# Varying an antibody against a HicA toxin

The target is a HicA family toxin from Helicobacter, the toxic partner in a type II toxin-antitoxin system.

Target sequence: MKKDIRKILKEALHDNKDLNLYLESGGKHAKLTDGVHFLTIPSSPSDRKSAKNFEKELTEFIEAKRKRDNA

The binder is an antibody Fv, made of a heavy and a light variable domain.

Starting design: VH: EVQLVQSGAEVKKPGSSVKVSCKASGYTSIVGSVSWVRQAPGQGLEWMGEIYPYVDLIYYAQKFQGRVTITADESTSTAYMELSSLRSEDTAVYYCARSDNTERYMLYWGQGTLVTVSS VL: NFMLTQPHSVSESPGKTVTISCTRSSGSIGGYFVQWYQQRPGSAPTTVIYRNNQRLSGVPDRFSGSIDSSSNSASLTISGLKTEDEADYYCQSSDSSLSISVFGGGTKLTVL

The two are predicted to dock like this:
């Protein structure tokens, strides 16, 4: 995982401690999960576009989790 | 088969610092965490803090905030805990423990490091 | 901040079953995983149960963990007690929103 992706993850975990999210190894890729849903963490060579796409997916993943937890 | 080997026992004077090491051998997960737990003589287990090296996140127990520093060196598979401004009540066995993910539990424990603080 | 409360000691005869409780003072016990650690005299802790009810590899199946939401507690159950089970047992849980991890006070199990 590239430094930018790790920094994005660090900020998200820090800012969303209440969501009980964690990282686990899952074969080829690390995964961010709540135990039920997961987001695959990119491990291929990344550029600004790759980190930008991941940040968008991460934001959507977190928003979806918050909606489920509040429903 | 993860094995955690800690540095040897230390005798320290009040006001000094101690740095305990914890080296992992065997397979370790790149997303795994290292936790530090101490046990004073005749007492229970007390969580001090933990580090998540993959994402560079470090959490400290409030009691130790400002006195404890937890670090990790990925190249040597070694974590460190440094406790400063030692007092006699810091006399304890200090344990490291690891998990395979960033969940907040301990799967593998080091053998413990006795730190004695006396004048 | 929360506390985990365990009985100070329990005892039971070989072959019988014992249950050690771990009650959470605030927040839901079911909101975060509970772990159980065994510590024999003079030794480092070892992990028995993680994720509420998962045995670590090599732990006998007579050890089990459970959660009871109504009493806001977790339990470690040891059936078919053996003298080698005599140890201190600690529960542990965390709260990610508070950035803390907490051990229970420990329970001394005596096997008579």
């Amino acid at each position: 995982m590239k430094k930018d992706i790790r920094k994005i993850l660090k900020e998200a975990l820090h800012d969303n401690k209440d969501l009980n999210l964690y990282l686990e190894s899952g074969g080829k890729h690390a995964k961010l999960t709540d135990g039920v849903h997961f987001l695959t963490i990119p491990s291929s060579p990344s550029d600004r576009k790759s980190a930008k796409n991941f940040e968008k997916e991460l934001t959507e993943f977190i928003e979806a989790k918050r909606k489920r937890d509040n429903a | 088969e993860v094995q955690l080997v800690q540095s040897g026992a230390e005798v320290k004077k009040p006001g000094s610092s101690v740095k305990v090491s914890c080296k992992a051998s065997g397979y370790t997960s790149i997303v795994g965490s290292v936790s530090w737990v101490r046990q004073a003589p005749g007492q229970g287990l007390e969580w001090m803090g933990e580090i998540y090296p993959y994402v560079d996140l470090i959490y400290y127990a409030q009691k130790f905030q400002g006195r404890v520093t937890i670090t990790a060196d990925e190249s040597t598979s070694t974590a460190y805990m440094e406790l400063s401004s030692l007092r006699s009540e810091d006399t304890a066995v200090y344990y490291c423990a690891r998990s395979d993910n960033t969940e907040r539990y301990m799967l593998y424990w080091g053998q413990g490091t006795l730190v004695t603080v006396s004048s | 901040n929360f506390m985990l409360t365990q009985p100070h000691s329990v005892s039971e005869s070989p072959g019988k079953t014992v249950t050690i409780s771990c009650t959470r003072s605030s927040g839901s016990i079911g909101g975060y995983f509970v772990q159980w650690y065994q510590q024999r005299p003079g030794s480092a802790p070892t992990t028995v149960i993680y994720r509420n009810n998962q045995r670590l590899s090599g732990v006998p199946d007579r050890f089990s963990g459970s959660i009871d939401s109504s009493s806001n507690s977790a339990s470690l159950t040891i059936s078919g007690l053996k003298t080698e089970d005599e140890a201190d047992y600690y529960c542990q849980s965390s709260d990610s929103s508070l950035s803390i991890s907490v051990f229970g006070g420990g329970t001394k199990l005596t096997v008579l």

The site on the target has a helical side, where L9 and L13 lie among the basic residues R6, K10 and K17. A loop carrying N20 leads from there into a strand running from Y22 to S25, with A30 nearby. In the starting design, heavy CDR-H2 meets the helix, CDR-H1 and CDR-H3 meet the strand, and the light chain reaches target K17, N20 and Y22.

Binder residues are marked heavy or light, and numbering is sequential along each chain, not by an antibody scheme. All structures and binding outcomes here come from computation, and none has been measured. Each candidate is made from the best design so far and compared with it, and its mutations are carried forward only if it is predicted to bind better.

## CDR-H2 and the light-chain edge

The first candidate, heavy Y54Q + light Y32V, is predicted to bind far worse than the start. Heavy Y54 in CDR-H2 lies against target R6 and L23 and hydrogen-bonds to R6 through its backbone, while light Y32 in CDR-L1 rests on target N20. The candidate has no reliable modelled pose. Losing broad aromatic surfaces is a plausible cause, but the two mutations cannot be judged separately.

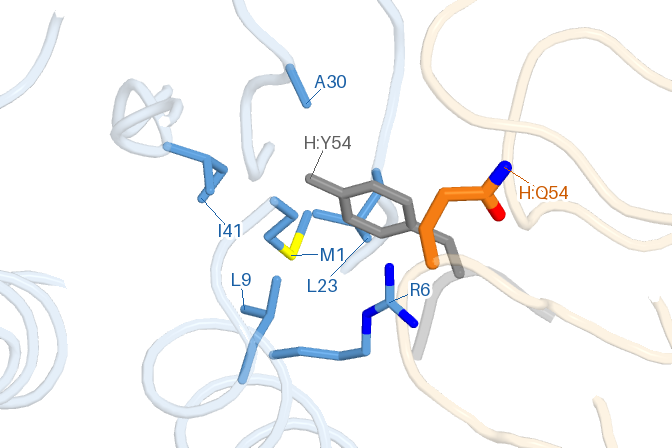
Heavy Y54Q, with the old side chain in gray, the new one in orange and target residues, including R6, L9 and L23, in blue. Dashes in these pictures mark polar contacts in a single prediction; the text goes by what most predictions agree on, which may be fewer bonds.

Light S99A leaves predicted binding about the same and is not kept. The serine, in CDR-L3, hydrogen-bonds to target K17, whereas alanine has no hydroxyl and hardly reaches the lysine. That bond appears to be worth little, perhaps because water can satisfy both partners equally well.

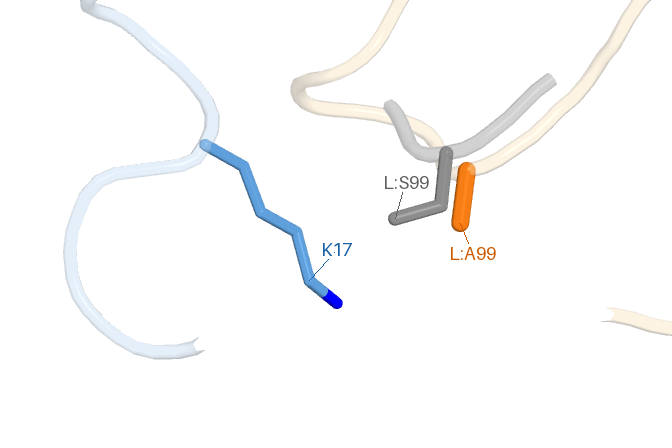
Light S99A beside target K17.

With heavy L57Q + light S96K, the antibody is predicted to bind far worse. Heavy L57 lies against K10 and L13 of the target helix, and light S96 hydrogen-bonds to target N20. The new contacts are too uncertain to describe. Glutamine may be too polar for the helix surface, and lysine may bring an unwelcome positive charge near target K17.

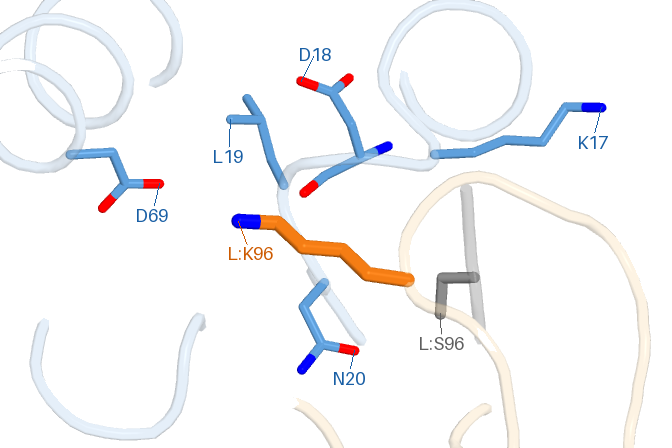
Light S96K laid onto the earlier design's pose, near target K17, D18 and N20.

Heavy Y54K + D56G is also predicted to bind far worse. It removes the ring that covers target R6 and L23, along with the carboxylate that forms a salt bridge to target K10, and no dependable pose emerges. A likely difficulty is that CDR-H2 becomes more positive while facing an already basic helix.

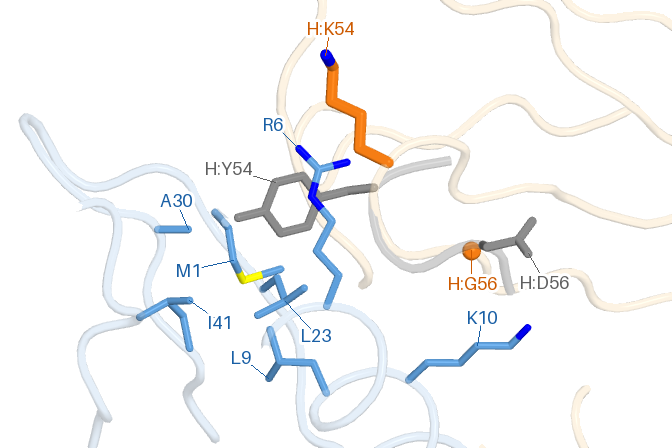
Heavy Y54K + D56G laid onto the earlier design's pose, with target residues including R6, K10 and L23.

## CDR-H2 and CDR-H3, across helix and strand

For heavy Y54L + N101R, the prediction is worse binding. Leucine keeps the backbone hydrogen bond to target R6 and touches M1, but gives up the tyrosine's packing against R6 and L23. In CDR-H3, arginine retains the asparagine's contact with target E24, adds a salt bridge to it and reaches Y22. The backbone of heavy P53 also gains a bond to target R6. These additions may fail to repay the lost aromatic packing: a new salt bridge does not guarantee a better design.

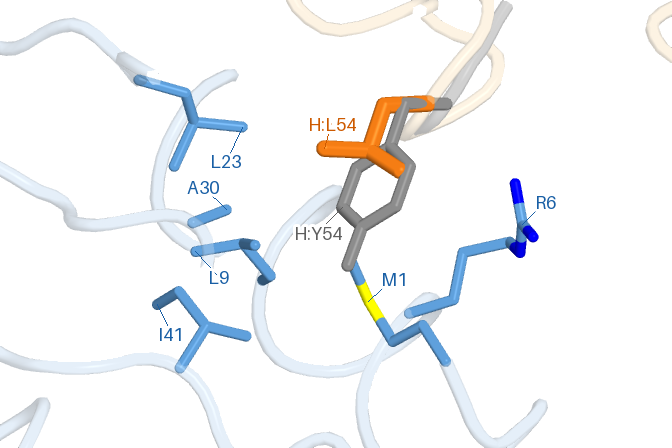
Heavy Y54L among target residues including M1, R6 and L23.

The candidate heavy Y54W + N101F + E103W is predicted to bind far worse. The original residues lie against target R6 and L23, E24, and Y22, respectively, and their replacements cannot be placed with confidence. All three are larger, so crowding is a reasonable guess, though its source is unresolved.

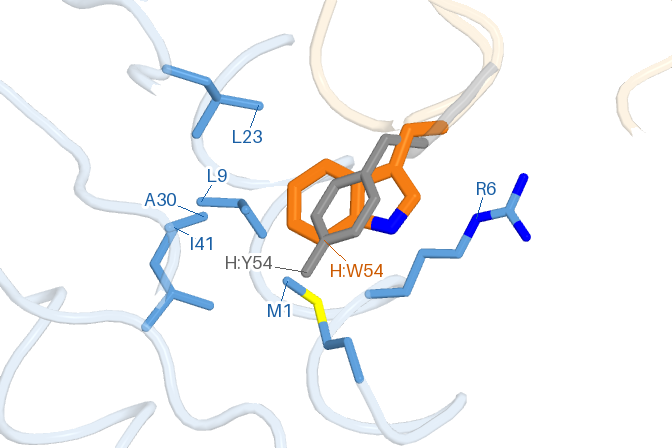
Heavy Y54W with target R6, L9, L23 and A30 among the surrounding residues.

Heavy N101D + E103Q is predicted to bind better and becomes the best design so far. Heavy residue 101 still lies against target E24, and heavy 103 against Y22, while light Y32 loses its packing and light S96 its hydrogen bond at target N20. The pair moves a negative charge along CDR-H3 with little change in shape. The contacts do not explain the gain, and neither mutation can be credited alone.

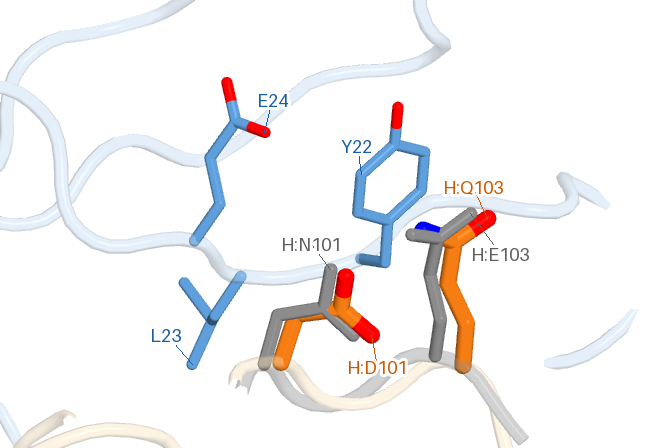
Heavy N101D + E103Q alongside target Y22, L23 and E24.

Adding heavy V55G + D56I + T102N gives a candidate predicted to bind far worse. Heavy V55 sits against target L9, K10 and L13, and the backbone of heavy D56 bonds to K10. Heavy T102 rests on target L23 and hydrogen-bonds to its backbone through both main chain and side chain. There is no trustworthy new pose, but the mutations may disturb the hold on helix and strand together.

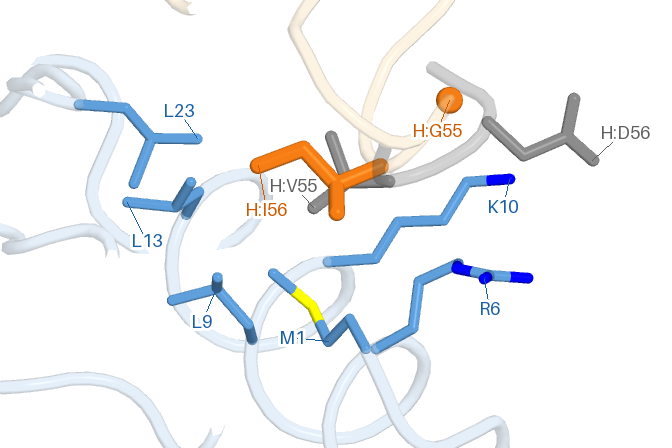
Heavy V55G + D56I near target residues including L9, K10 and L13.

## The rim and the strand backbone

Light S97R + S99I is predicted to bind about as well as the best design so far and is set aside. Light S97 only grazes target K17, whereas arginine lies against D18. Isoleucine exchanges the hydrogen bond of light S99 for packing against K17, and light S96 gains bonds to target N20 and the K17 backbone. This edge seems to accept several arrangements without preferring one.

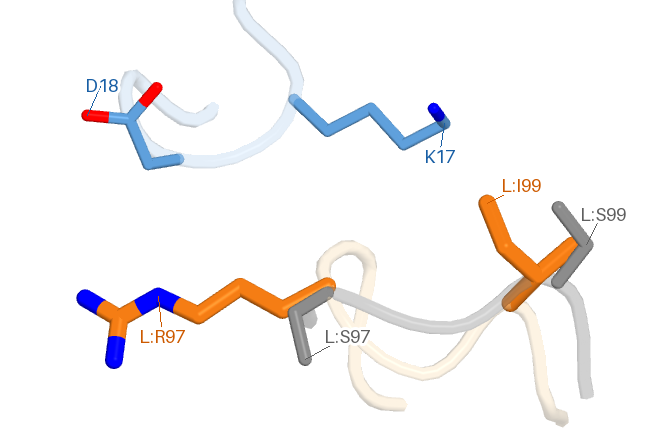
Light S97R + S99I beside target K17 and D18.

Heavy S33R, in CDR-H1, makes no appreciable difference to predicted binding and is not carried forward. Neither serine nor arginine keeps a steady contact with the target, which fits the result. Elsewhere, light Y32 regains target N20 and light S96 bonds to the K17 backbone, with no evident benefit.

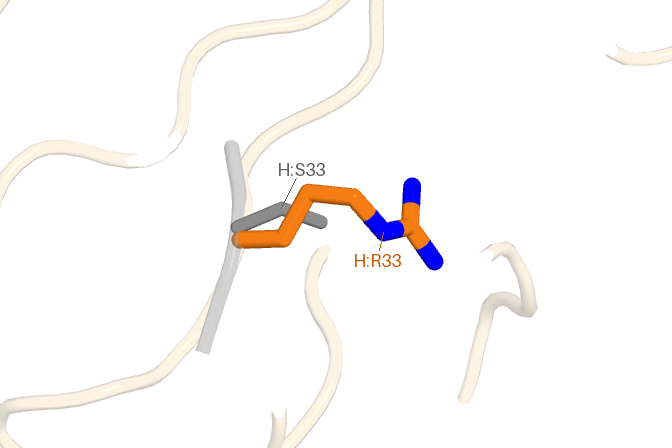
Heavy S33R, with no target residue close enough to be drawn.

The combination heavy Y54N + heavy T102V + light S96F is predicted to bind far worse. In the best design so far, heavy Y54 covers target R6 and A30, heavy T102 bonds to the L23 backbone, and light S96 only brushes K17 and N20. The mutations remove a ring, remove a hydroxyl and add bulk, respectively. Without a reliable pose, any of them could be responsible.

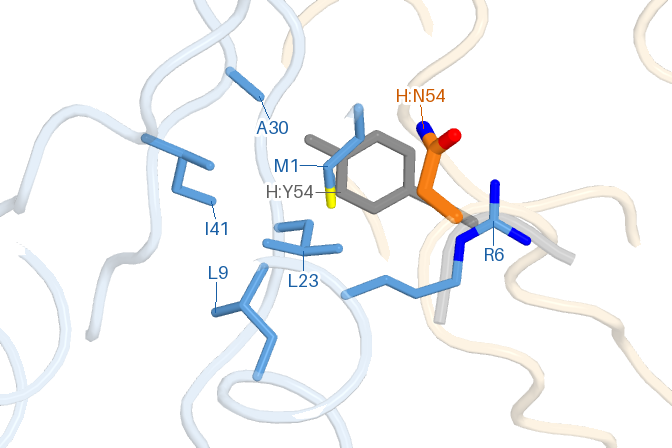
Heavy Y54N with target residues including R6, L23 and A30.

Predicted binding is essentially unchanged with heavy Y27H + heavy T102A + light S99I, so these are not kept. Heavy 27 goes from a glancing contact with target S25 to no steady contact, and light I99 again packs against target K17 in place of a hydrogen bond. Alanine at heavy 102 loses the side-chain bond to target L23 but preserves the packing and the bond between backbones. The hydroxyl therefore looks dispensable here, although gains elsewhere may compensate: light R51 forms a salt bridge with target E24, light Y32 meets N20, and light S96 bonds to the K17 backbone.

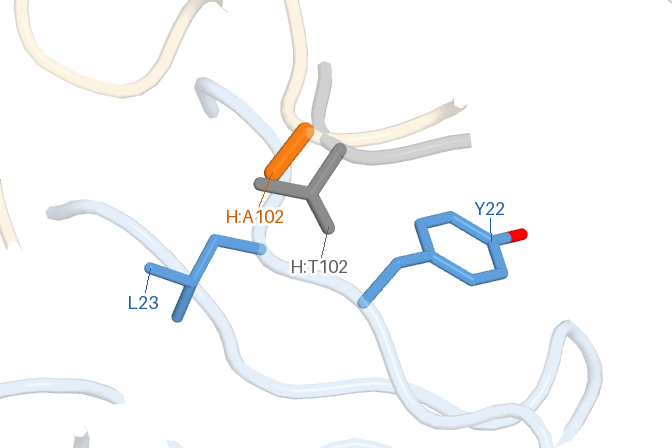
Heavy T102A next to target Y22 and L23.

## The leucine patch and the surrounding loops

Heavy V55L is predicted to bind better and joins heavy N101D + E103Q in the best design so far. Like valine, leucine contacts target L9, K10 and L13, but it also reaches L23, while heavy L57 loses its contact with L13. As the only mutation, it earns the credit. The longer nonpolar side chain probably fills more of the hydrophobic patch between helix and strand.

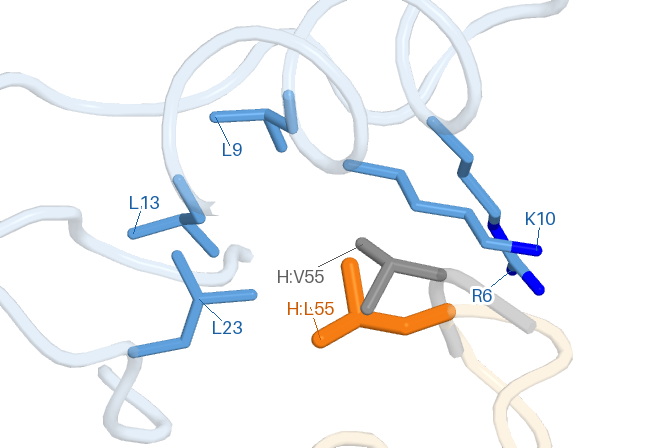
Heavy V55L among target R6, L9, K10, L13 and L23.

On that background, heavy D56K + D100T + Q103F is predicted to bind far worse. Beforehand, the backbone of heavy D56 bonds to target K10, heavy D100 skims E24 and S25, and heavy Q103 lies against Y22. The candidate yields no convincing pose. Repulsion between the new lysine and target K10 is one possible cause, and a poor fit for phenylalanine is another.

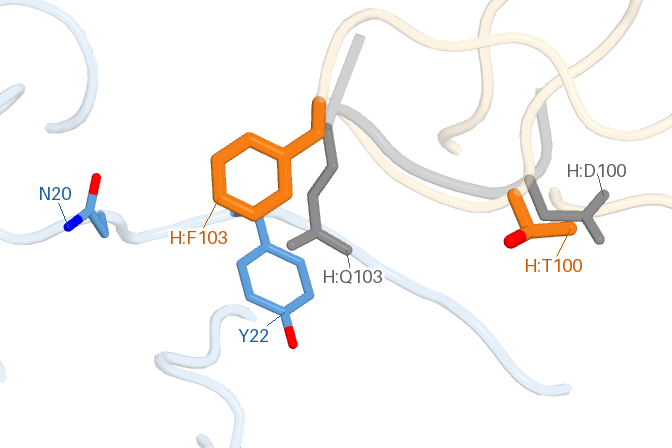
Heavy D100T + Q103F with target N20 and Y22.

Heavy S33R + D101N leads to worse predicted binding and is dropped. Heavy 33 still has no steady target contact, and heavy 101 touches target Y22 and E24 as either residue. The backbone bond from heavy D56 to target K10 disappears. Since heavy S33R alone is neutral in an earlier design, suspicion falls on D101N or on the pairing, but the local contacts offer no explanation.

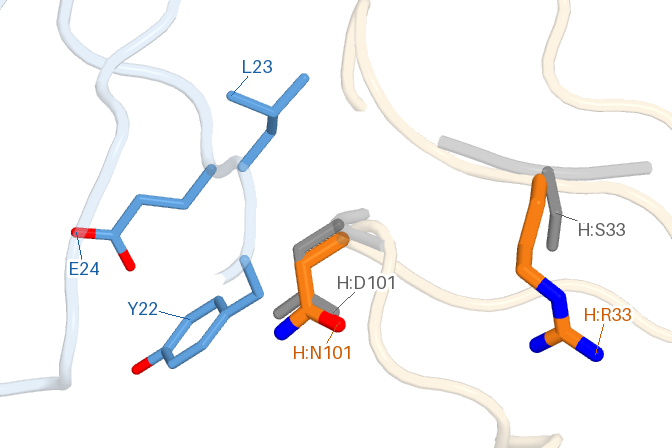
Heavy S33R + D101N, shown with target Y22, L23 and E24.

With heavy L55V + I58P + D101N, the antibody is predicted to bind better, and this becomes the best design so far. Valine keeps target L9 and K10 but gives up L13 and L23, and asparagine keeps target E24 but gives up Y22. Heavy 58 has no steady target contact before or after. Elsewhere, heavy I30 and V31 gain packing against target A30, and heavy Y54 shifts from L23 to L9.

Two of these mutations undo changes from earlier improvements, which shows that a favorable step need not be permanent. Proline restricts the backbone and may reshape CDR-H2 so that its neighbors sit differently. That remains an inference, because no candidate tests heavy I58P alone.

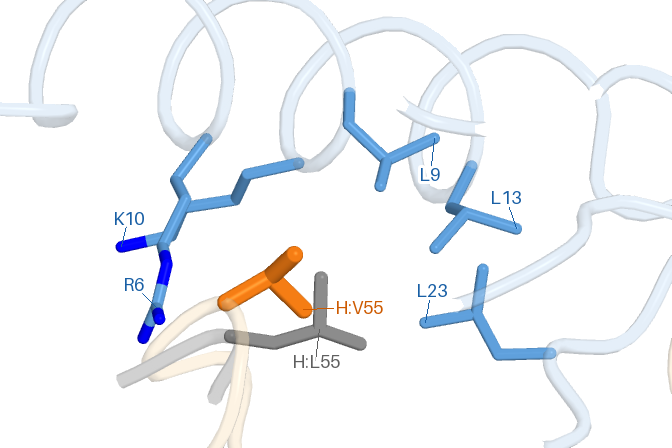
Heavy L55V among target R6, L9, K10, L13 and L23.

Heavy D100R + light G31N is predicted to bind about the same and is not adopted. Heavy D100 only brushes target S25, and arginine finds no steady partner. Light 31 remains at the fringe of target N20, and heavy S29 loses its hydrogen bond to target S25. Even a charge reversal seems tolerable at a position so loosely engaged.

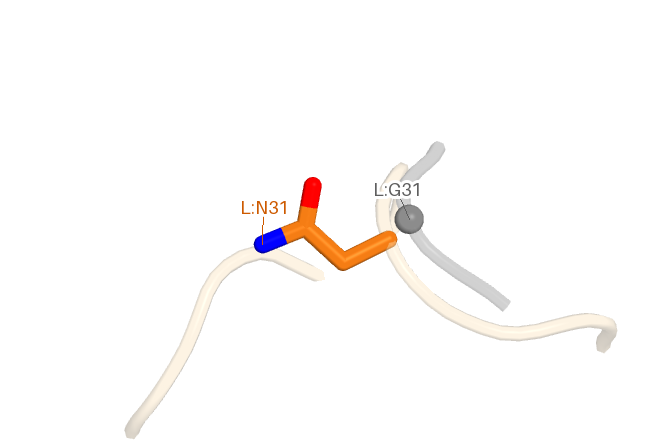
Light G31N, with no target residue near enough to be drawn.

## The whole interface

The best design overall is the one reached through heavy L55V + I58P + D101N.

Final design: VH: EVQLVQSGAEVKKPGSSVKVSCKASGYTSIVGSVSWVRQAPGQGLEWMGEIYPYVDLPYYAQKFQGRVTITADESTSTAYMELSSLRSEDTAVYYCARSDNTQRYMLYWGQGTLVTVSS VL: NFMLTQPHSVSESPGKTVTISCTRSSGSIGGYFVQWYQQRPGSAPTTVIYRNNQRLSGVPDRFSGSIDSSSNSASLTISGLKTEDEADYYCQSSDSSLSISVFGGGTKLTVL

With heavy 55 and 101 back at their starting residues, it differs from the start only by heavy I58P + E103Q. It is predicted to bind far better than the start, and its interface is modelled with confidence. Its contacts include a salt bridge from heavy framework residue E74 to target R6, while heavy Y59 hydrogen-bonds to target H14 and lies against K17.

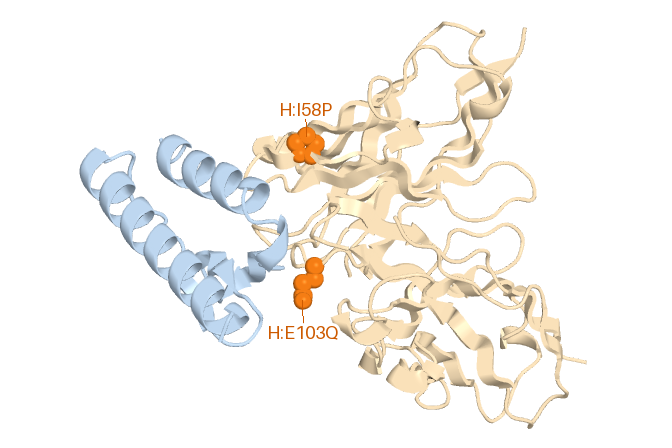
The whole final complex, with the target pale blue, the binder pale orange and the side chains that differ from the start as orange spheres.

Against the target helix, the predictions favor a CDR-H2 that supplies nonpolar surface and avoids positive charge. That means tyrosine at heavy 54 against target R6, L9 and A30, valine or leucine at heavy 55 depending on the surrounding sequence, and aspartate at heavy 56 and leucine at heavy 57 beside target K10. Every candidate that replaces heavy Y54, D56 or L57 is predicted to bind worse, though each carries other mutations too. Proline at heavy 58 belongs to the best combination without steadily touching the target.

Along the strand, the predictions favor a small residue at heavy 102, threonine or alanine, whose backbone pairs with target L23. Modest polar side chains flank it: asparagine or aspartate at heavy 101 by target E24, and glutamine at heavy 103 by target Y22. Heavy I30 and V31 add nonpolar packing around target A30.

Light Y32 and S96 cover target N20 in the final model, while the changes tried at light 31, 97 and 99 and heavy 27 and 33 bring no predicted gain. The predictions disfavor combinations that put lysine at heavy 54 or 56, glycine at heavy 55 or 56, large aromatics at heavy 101 or 103, or a bulky residue at light 96.